User: What chemical problem does this site pose for a binder?

Advisor: The target, a transcriptional regulator Rv0078-like C-terminal domain-containing protein from Pseudomonadota, presents a largely helical surface where oily and aromatic side chains lie among acidic ones. A binder has to cover the oily parts while leaving the charges with partners or water.

User: Here are the sequences.

Target: MSHRLHAISSKAKDPWRGFVDENIAYIEMALEPEIQRIFLRDGPAVLGDPSSWPSQSECNRSMTENLGRLKKDGVIIDVDPEGAARLLSGAALHAAQWIAHADNPAATSKHAVKAFKALLDGLLTRAKQGPARVSRAGRLERGD

Starting minibinder, with two helices: MRSPSYDKYIIRYLRWLLADFDEFLRDPPNLSEDDRERLRRLRRRLSRVKERFVREYRRERRS

Here is the predicted structure of the unmutated complex.
């Protein structure tokens, strides 16, 4: 199962975009009421914290492989892929838990996704960063 | 409107969670009978959620 899902992500038109979209989907699934209840509330009550479940080890392994390829392709900076995967997967799970227990889950999800995208962008090599970031500050100062 | 990519990723995660629940039911880490029954109910609920995402994914790709 994991190898086939990994292949789908790695076959995206833009592997970086596929990696980003996969992480955002994971975080945003915390807004699905039934998934939230089962995965982030009722399941943990029976099985303990999701960070210790077998699927989290599989998720870490899959993410490590994706980051390893992105590093080899010069897309991300020179960091240890397993270290980055462990930090990112931990942050993604925490974001999902944060959203699930927030007073306003929809608003919290927007903040979490924006922050997570910023963290992911910090991994990009200089050549892969988008140009639109430079002009945003000027527009905000003059924007009505 | 959710993208087909979102549904694919969610179906993958739900399959992994179902595999977790199946593993715990098969090789229990000293779960009580009450907890085992709760887990069976949770597994049935999660399977129905996954089936809904699979149906939505198939519908979107046909249209």

How firm are the answers about edits to this binder?

Advisor: Every structure and binding outcome here is a computed prediction rather than a measured result. Each candidate is compared with the template, the best design up to that point.

User: What about arginine in place of Lys8 and phenylalanine in place of Tyr13, in the first helix?

Advisor: Lys8 has no steady partner, while Tyr13 lies against target Tyr26 and Met29. The pair is expected to enhance affinity and becomes the template. Phe13 keeps those contacts and adds target Phe39; Arg8 stays free. Shedding the hydroxyl may suit this oily patch, though neither edit is tested alone.

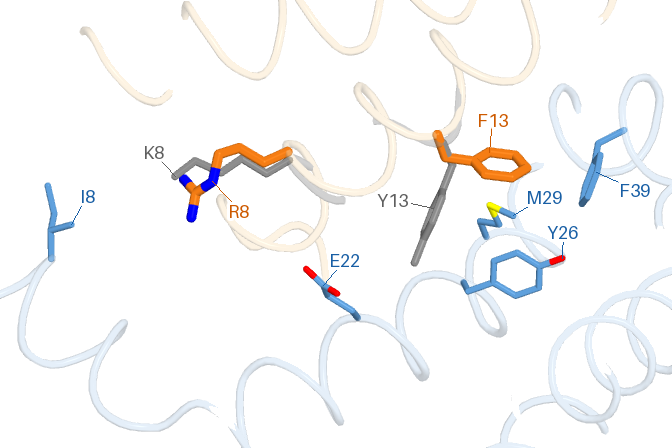
Arginine in place of Lys8 and phenylalanine in place of Tyr13 near target Tyr26, Met29 and Phe39, with old side chains gray, new ones orange and target residues blue. Dashes in these pictures mark polar contacts in a single prediction; the text follows the consensus of the predictions, so the two can differ.

User: And leucine in place of Tyr9, with lysine in place of the second helix's Leu42?

Advisor: Tyr9 covers target Glu22, Ala25 and Tyr26, and Leu42 meets target Asp42. This candidate scores far below the template. Lys42 forms a salt bridge with that aspartate, but Leu9 reaches only Ala25, so the new charge pair may not repay the lost ring.

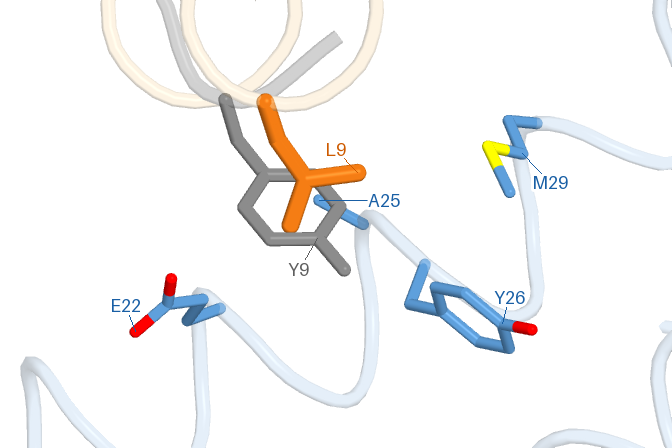
Leucine in place of Tyr9, near target Glu22, Ala25 and Tyr26.

User: Suppose we put arginine in place of Trp16, alanine in place of Asp20 and asparagine in place of Asp35?

Advisor: Trp16 rests on target Glu58 and Cys59, and Asp35 on target Val46. Asp20 touches target Pro54 and hydrogen-bonds to Ser55, including its backbone. The combination is predicted to diminish binding sharply, and no reliable bound arrangement emerges. Alanine's side chain cannot hydrogen-bond, which is one possible cause.

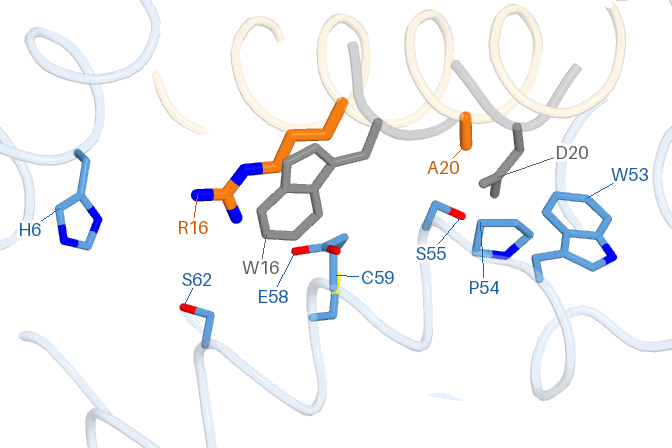
Arginine in place of Trp16 and alanine in place of Asp20, near target Pro54, Ser55, Glu58 and Cys59.

User: How about tyrosine in place of both Met1 and Arg38?

Advisor: Met1, in a loop, grazes target Glu28, and Arg38 leans on target Val46. These edits are computed to be unfavorable. Tyr1 finds no steady partner. Tyr38 keeps Val46 and hydrogen-bonds to target Asp42, but binder Arg45 loses its salt bridge to that aspartate, perhaps a poor exchange.

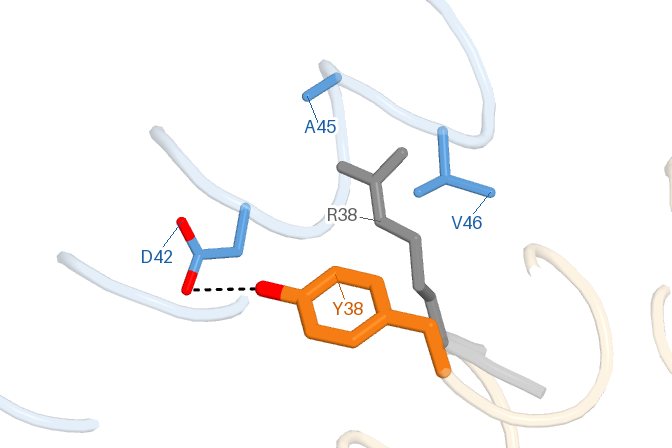
Tyrosine in place of Arg38, near target Asp42 and Val46.

User: What follows from methionine in place of Leu17 and tyrosine in place of Asp20?

Advisor: Leu17 sits against target Phe39 and Trp53, and Asp20 bonds to target Ser55. The candidate is much less likely to bind, by the model, and its placement is uncertain. Tyrosine may be too long to reproduce those hydrogen bonds, although methionine could also contribute.

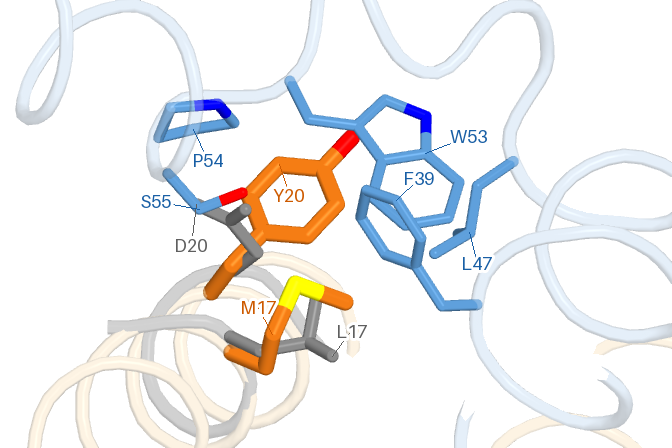
Methionine in place of Leu17 and tyrosine in place of Asp20, near target Phe39, Trp53 and Ser55.

User: Take valine in place of Phe24 and methionine in place of Phe53.

Advisor: Phe24 spans target Leu47, Trp53 and Pro54; Phe53, in the second helix, meets target Glu32 and Ile35. Replacing both is expected to reduce affinity greatly. Val24 retains only Leu47, and Met53 has no lasting contact, suggesting that the broad rings cover surface these replacements cannot.

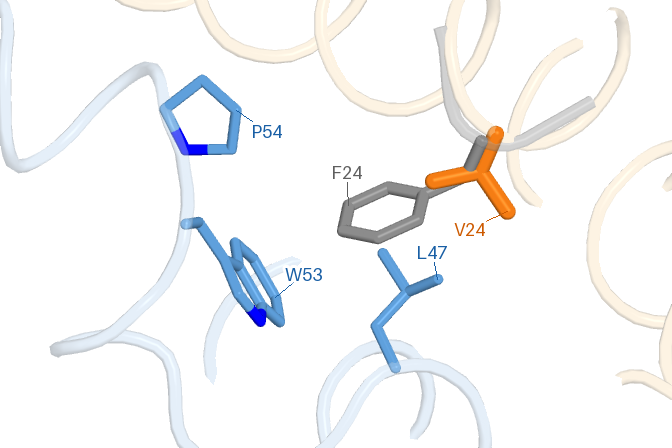
Valine in place of Phe24, near target Leu47, Trp53 and Pro54.

User: What of lysine in place of Arg2 and methionine in place of Leu46?

Advisor: Arg2 brushes target Glu32 from a loop, and Leu46 contacts target Ile38. The result scores below the template. Lys2 gains a salt bridge with Glu32 and Met46 still meets Ile38, so the contacts leave the decline unexplained.

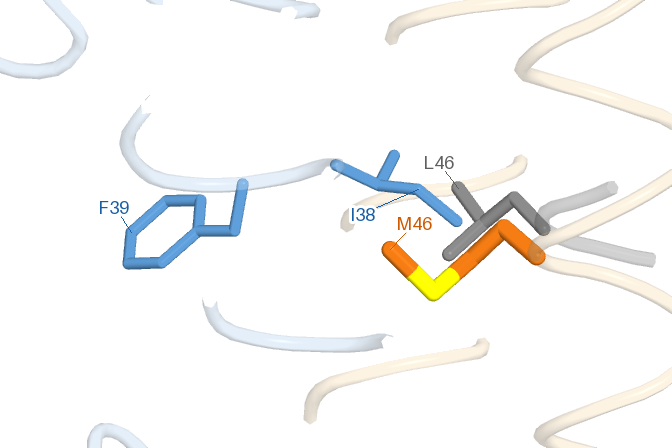
Methionine in place of Leu46, near target Ile38 and Phe39.

User: And leucine in place of Phe13, with histidine in place of Phe21?

Advisor: Phe13 touches target Tyr26, Met29 and Phe39, while Phe21 touches target Ile38, Leu47 and Trp53. The change is computed to be strongly unfavorable, with no trustworthy docking. A smaller side chain and a more polar ring probably cover these greasy patches poorly.

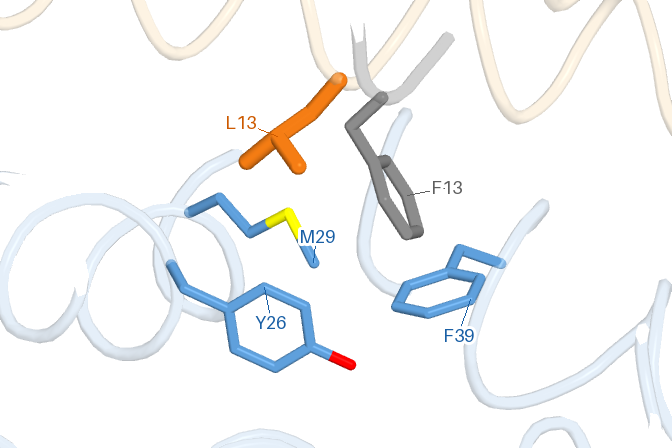
Leucine in place of Phe13, near target Tyr26, Met29 and Phe39.

User: What happens with isoleucine in place of Arg12 and alanine in place of Phe13?

Advisor: Arg12 forms a salt bridge with target Glu22, beside Phe13 on its oily patch. Together the edits are predicted to diminish binding severely. Ile12 touches target Arg4 and Leu5 instead, and Ala13 keeps only target Met29. Both the missing charge pair and the missing ring plausibly matter.

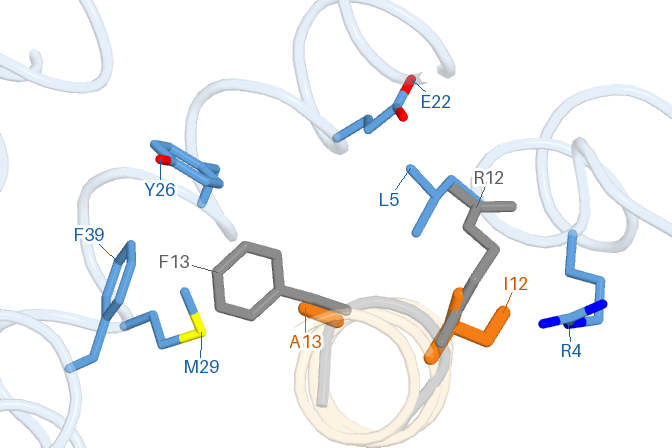
Isoleucine in place of Arg12 and alanine in place of Phe13, near target Arg4, Leu5, Glu22 and Met29.

User: Consider proline in place of Ile10 and phenylalanine in place of Leu17.

Advisor: Ile10 contacts target Met29, and Leu17 target Phe39 and Trp53. By the model, this candidate is far less likely to bind. The binder shifts, with Pro10 on target Ala25 and Met29, and Phe17 on Met29 and Ser55. Proline may distort the helix, and the ring may not fit leucine's space.

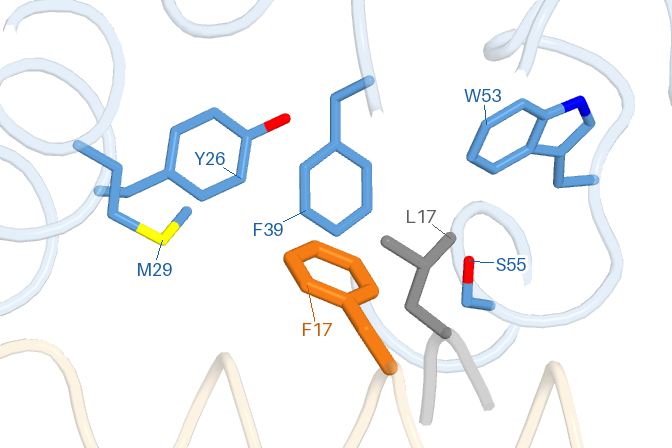
Phenylalanine in place of Leu17, near target Met29, Phe39, Trp53 and Ser55.

User: What about phenylalanine in place of Ile10 and leucine in place of Phe13?

Advisor: Both original residues touch target Met29, with Phe13 also reaching Tyr26 and Phe39. This version scores far below the template. Both replacements contact target Ala25 and Met29, and Leu13 keeps Tyr26 but loses Phe39. A ring at position 10 apparently cannot substitute for one at 13.

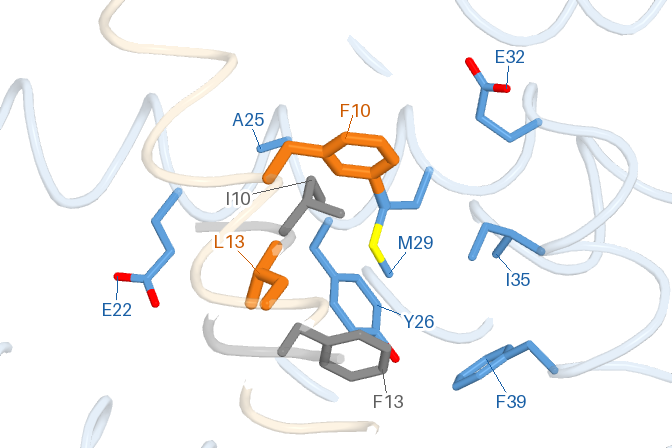
Phenylalanine in place of Ile10 and leucine in place of Phe13, near target Ala25, Tyr26, Met29 and Phe39.

User: And valine in place of Ile10, arginine in place of Trp16 and serine in place of Asp20?

Advisor: Ile10 meets target Met29, Trp16 target Glu58 and Cys59, and Asp20 target Pro54 and Ser55. The trio is predicted to boost binding and becomes the template. Val10 only grazes target Met29 and Ile35, Arg16 lies against Glu58, and Ser20 preserves the Ser55 hydrogen bonds. A more positive binder may suit this acidic surface, though no edit earns individual credit. Arg16 also appeared alongside Ala20, so that earlier drop more likely reflects Ala20 or Asn35.

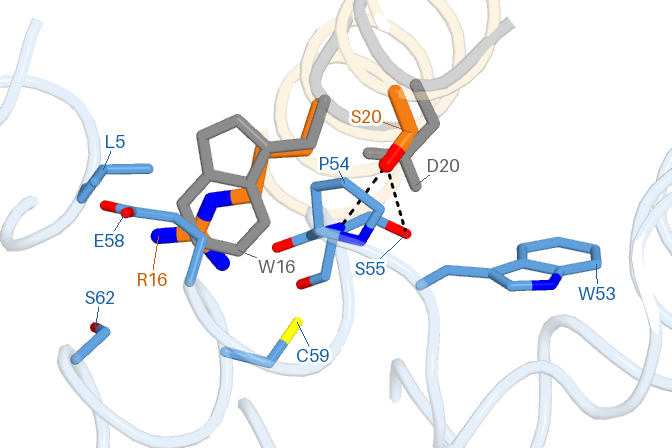
Arginine in place of Trp16 and serine in place of Asp20, near target Pro54, Ser55 and Glu58.

User: How does phenylalanine in place of Tyr6 fare, with lysine in place of Arg15?

Advisor: Tyr6 rests on target Ala25 and Met29 and hydrogen-bonds to Glu32; Arg15 has no steady partner. A large reduction in affinity is expected. Phe6 touches target Ala25 and Glu28 without that bond, and Lys15 stays free. This hydroxyl, unlike the one at position 13, seems useful.

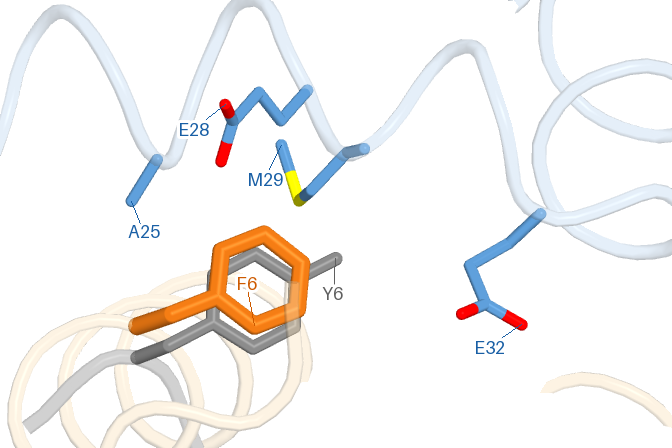
Phenylalanine in place of Tyr6, near target Ala25, Glu28, Met29 and Glu32.

User: What about tyrosine in place of Phe24 and asparagine in place of Pro29?

Advisor: Phe24 covers target Leu47, Trp53 and Pro54, while Pro29 sits in a loop without steady target contact. The candidate scores about level with the template, which stays. Tyr24 keeps Leu47 and Pro54, and Asn29 remains unengaged, suggesting that either ring can serve at 24.

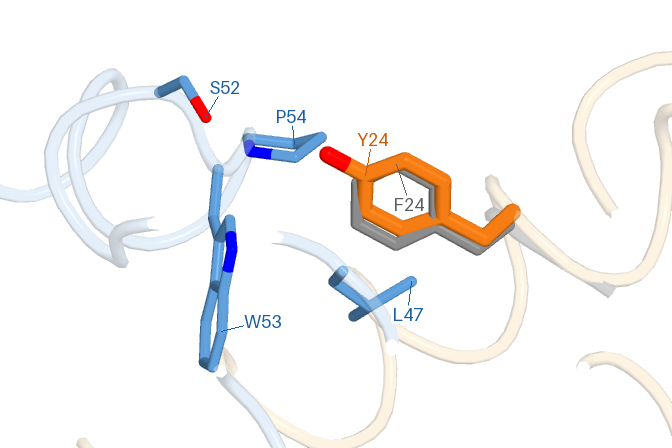
Tyrosine in place of Phe24, near target Leu47, Trp53 and Pro54.

User: And methionine in place of Tyr9, with tyrosine in place of Leu42?

Advisor: Tyr9 lies across target Glu22, Ala25 and Tyr26, and Leu42 against target Asp42. The pair is computed to be highly unfavorable. Met9 trades Tyr26 for target Asp21, echoing leucine's loss of Tyr26. Tyr42 adds target Ile38 and Gly43, but binder Arg38 and Phe53 lose contacts, possibly through crowding.

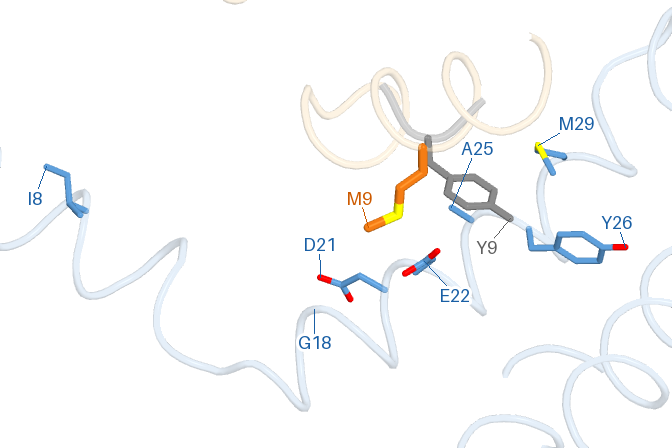
Methionine in place of Tyr9, near target Asp21, Glu22, Ala25 and Tyr26.

User: Suppose the second helix takes proline in place of Arg38, alanine in place of Leu39 and methionine in place of Leu46?

Advisor: These residues touch target Val46, Leu47 and Ile38, respectively. Binding is predicted to diminish steeply. Pro38 and Ala39 merely skim Val46, while Met46 retains Ile38. Binder Leu17 and Phe21 also lose contacts, so a proline-strained helix and smaller side chains may unsettle the wider interface.

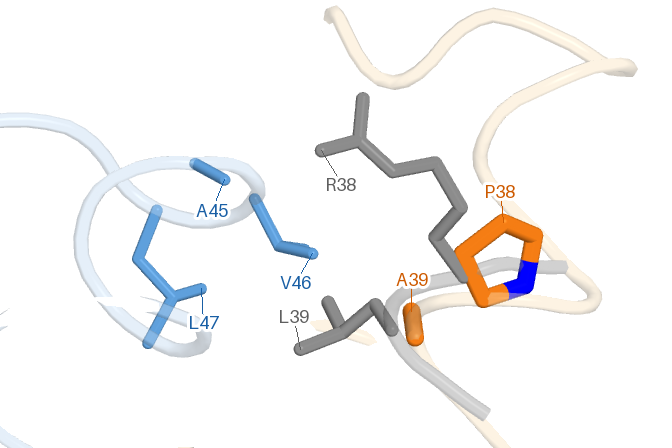
Proline in place of Arg38 and alanine in place of Leu39, near target Val46 and Leu47.

User: What of methionine in place of Phe13, arginine in place of Ser20 and tyrosine in place of Leu42?

Advisor: Phe13 now touches target Tyr26, Met29, Phe39 and Cys59; Ser20 bonds to target Ser55; Leu42 meets target Asp42. The model makes this candidate far less likely to bind and cannot place it confidently. Losing the ring or the short polar side chain could be responsible, as could tyrosine's bulk.

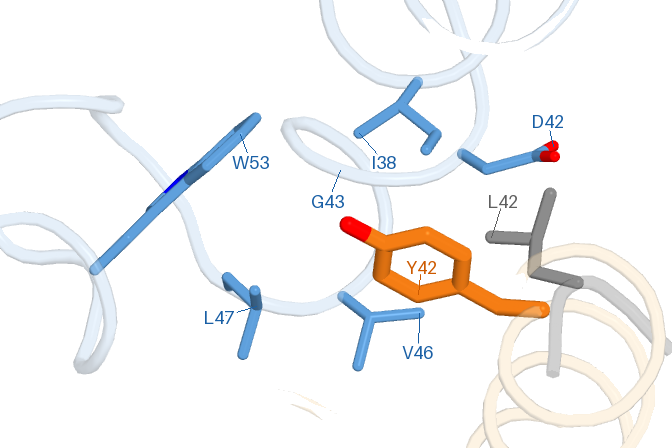
Tyrosine in place of Leu42, near target Ile38, Asp42 and Gly43.

User: And arginine in place of Met1, with phenylalanine in place of Leu14?

Advisor: Met1 has no steady contact, and Leu14 nestles against target Ile35. These edits are expected to reduce affinity markedly, leaving no dependable bound structure. The larger ring may crowd Ile35, but that is only an inference.

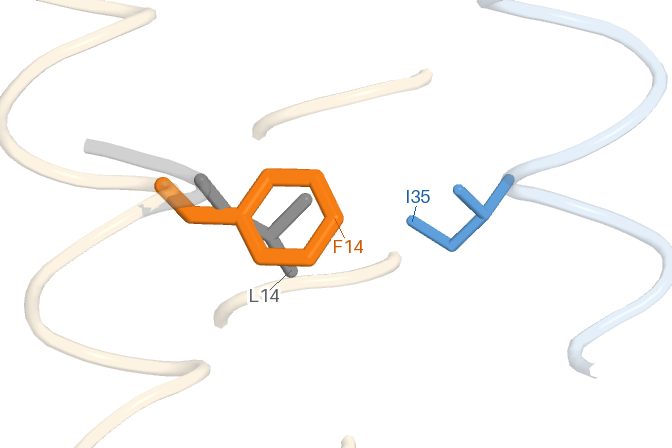
Phenylalanine in place of Leu14, near target Ile35.

User: Which design comes out best overall?

Advisor: The template carrying Arg8, Val10, Phe13, Arg16 and Ser20, which scores above the start and has a confidently predicted interface.

Its sequence: MRSPSYDRYVIRFLRRLLASFDEFLRDPPNLSEDDRERLRRLRRRLSRVKERFVREYRRERRS

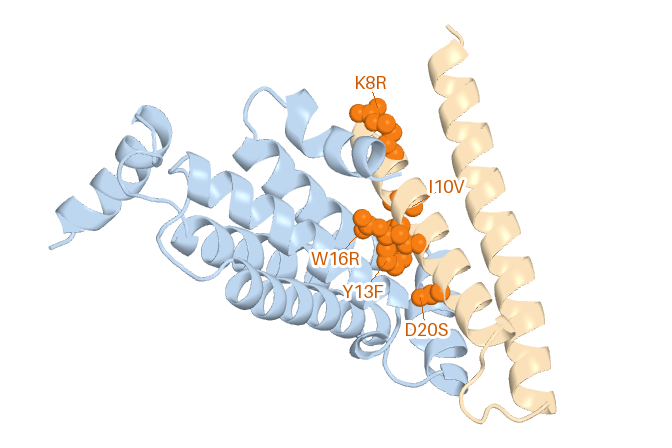
The whole final complex, with the target pale blue, the binder pale orange and side chains that differ from the start as orange spheres.

User: So what does this target want from a binder?

Advisor: The predictions favor a hydrophobic face along the first helix: Phe13 against target Tyr26, Met29 and Phe39, leucines at 14 and 17, Phe21 against target Ile38, Leu47 and Trp53, and an aromatic ring at 24. The second helix supports it with leucines at 39, 42 and 46, and Phe53.

Around that face, they favor Tyr6 bonding to target Glu32, Tyr9 reaching target Tyr26, a short hydrogen-bonding residue at 20 for target Ser55, and arginines at 12, 16 and 45 beside target Glu22, Glu58 and Asp42.

Since the edits come in groups, individual preferences remain inferences. The predictions argue against helix prolines, nonaromatic replacements at 9 or 13, extra bulk at 14, 17 or 20, and new salt bridges gained at the expense of packing.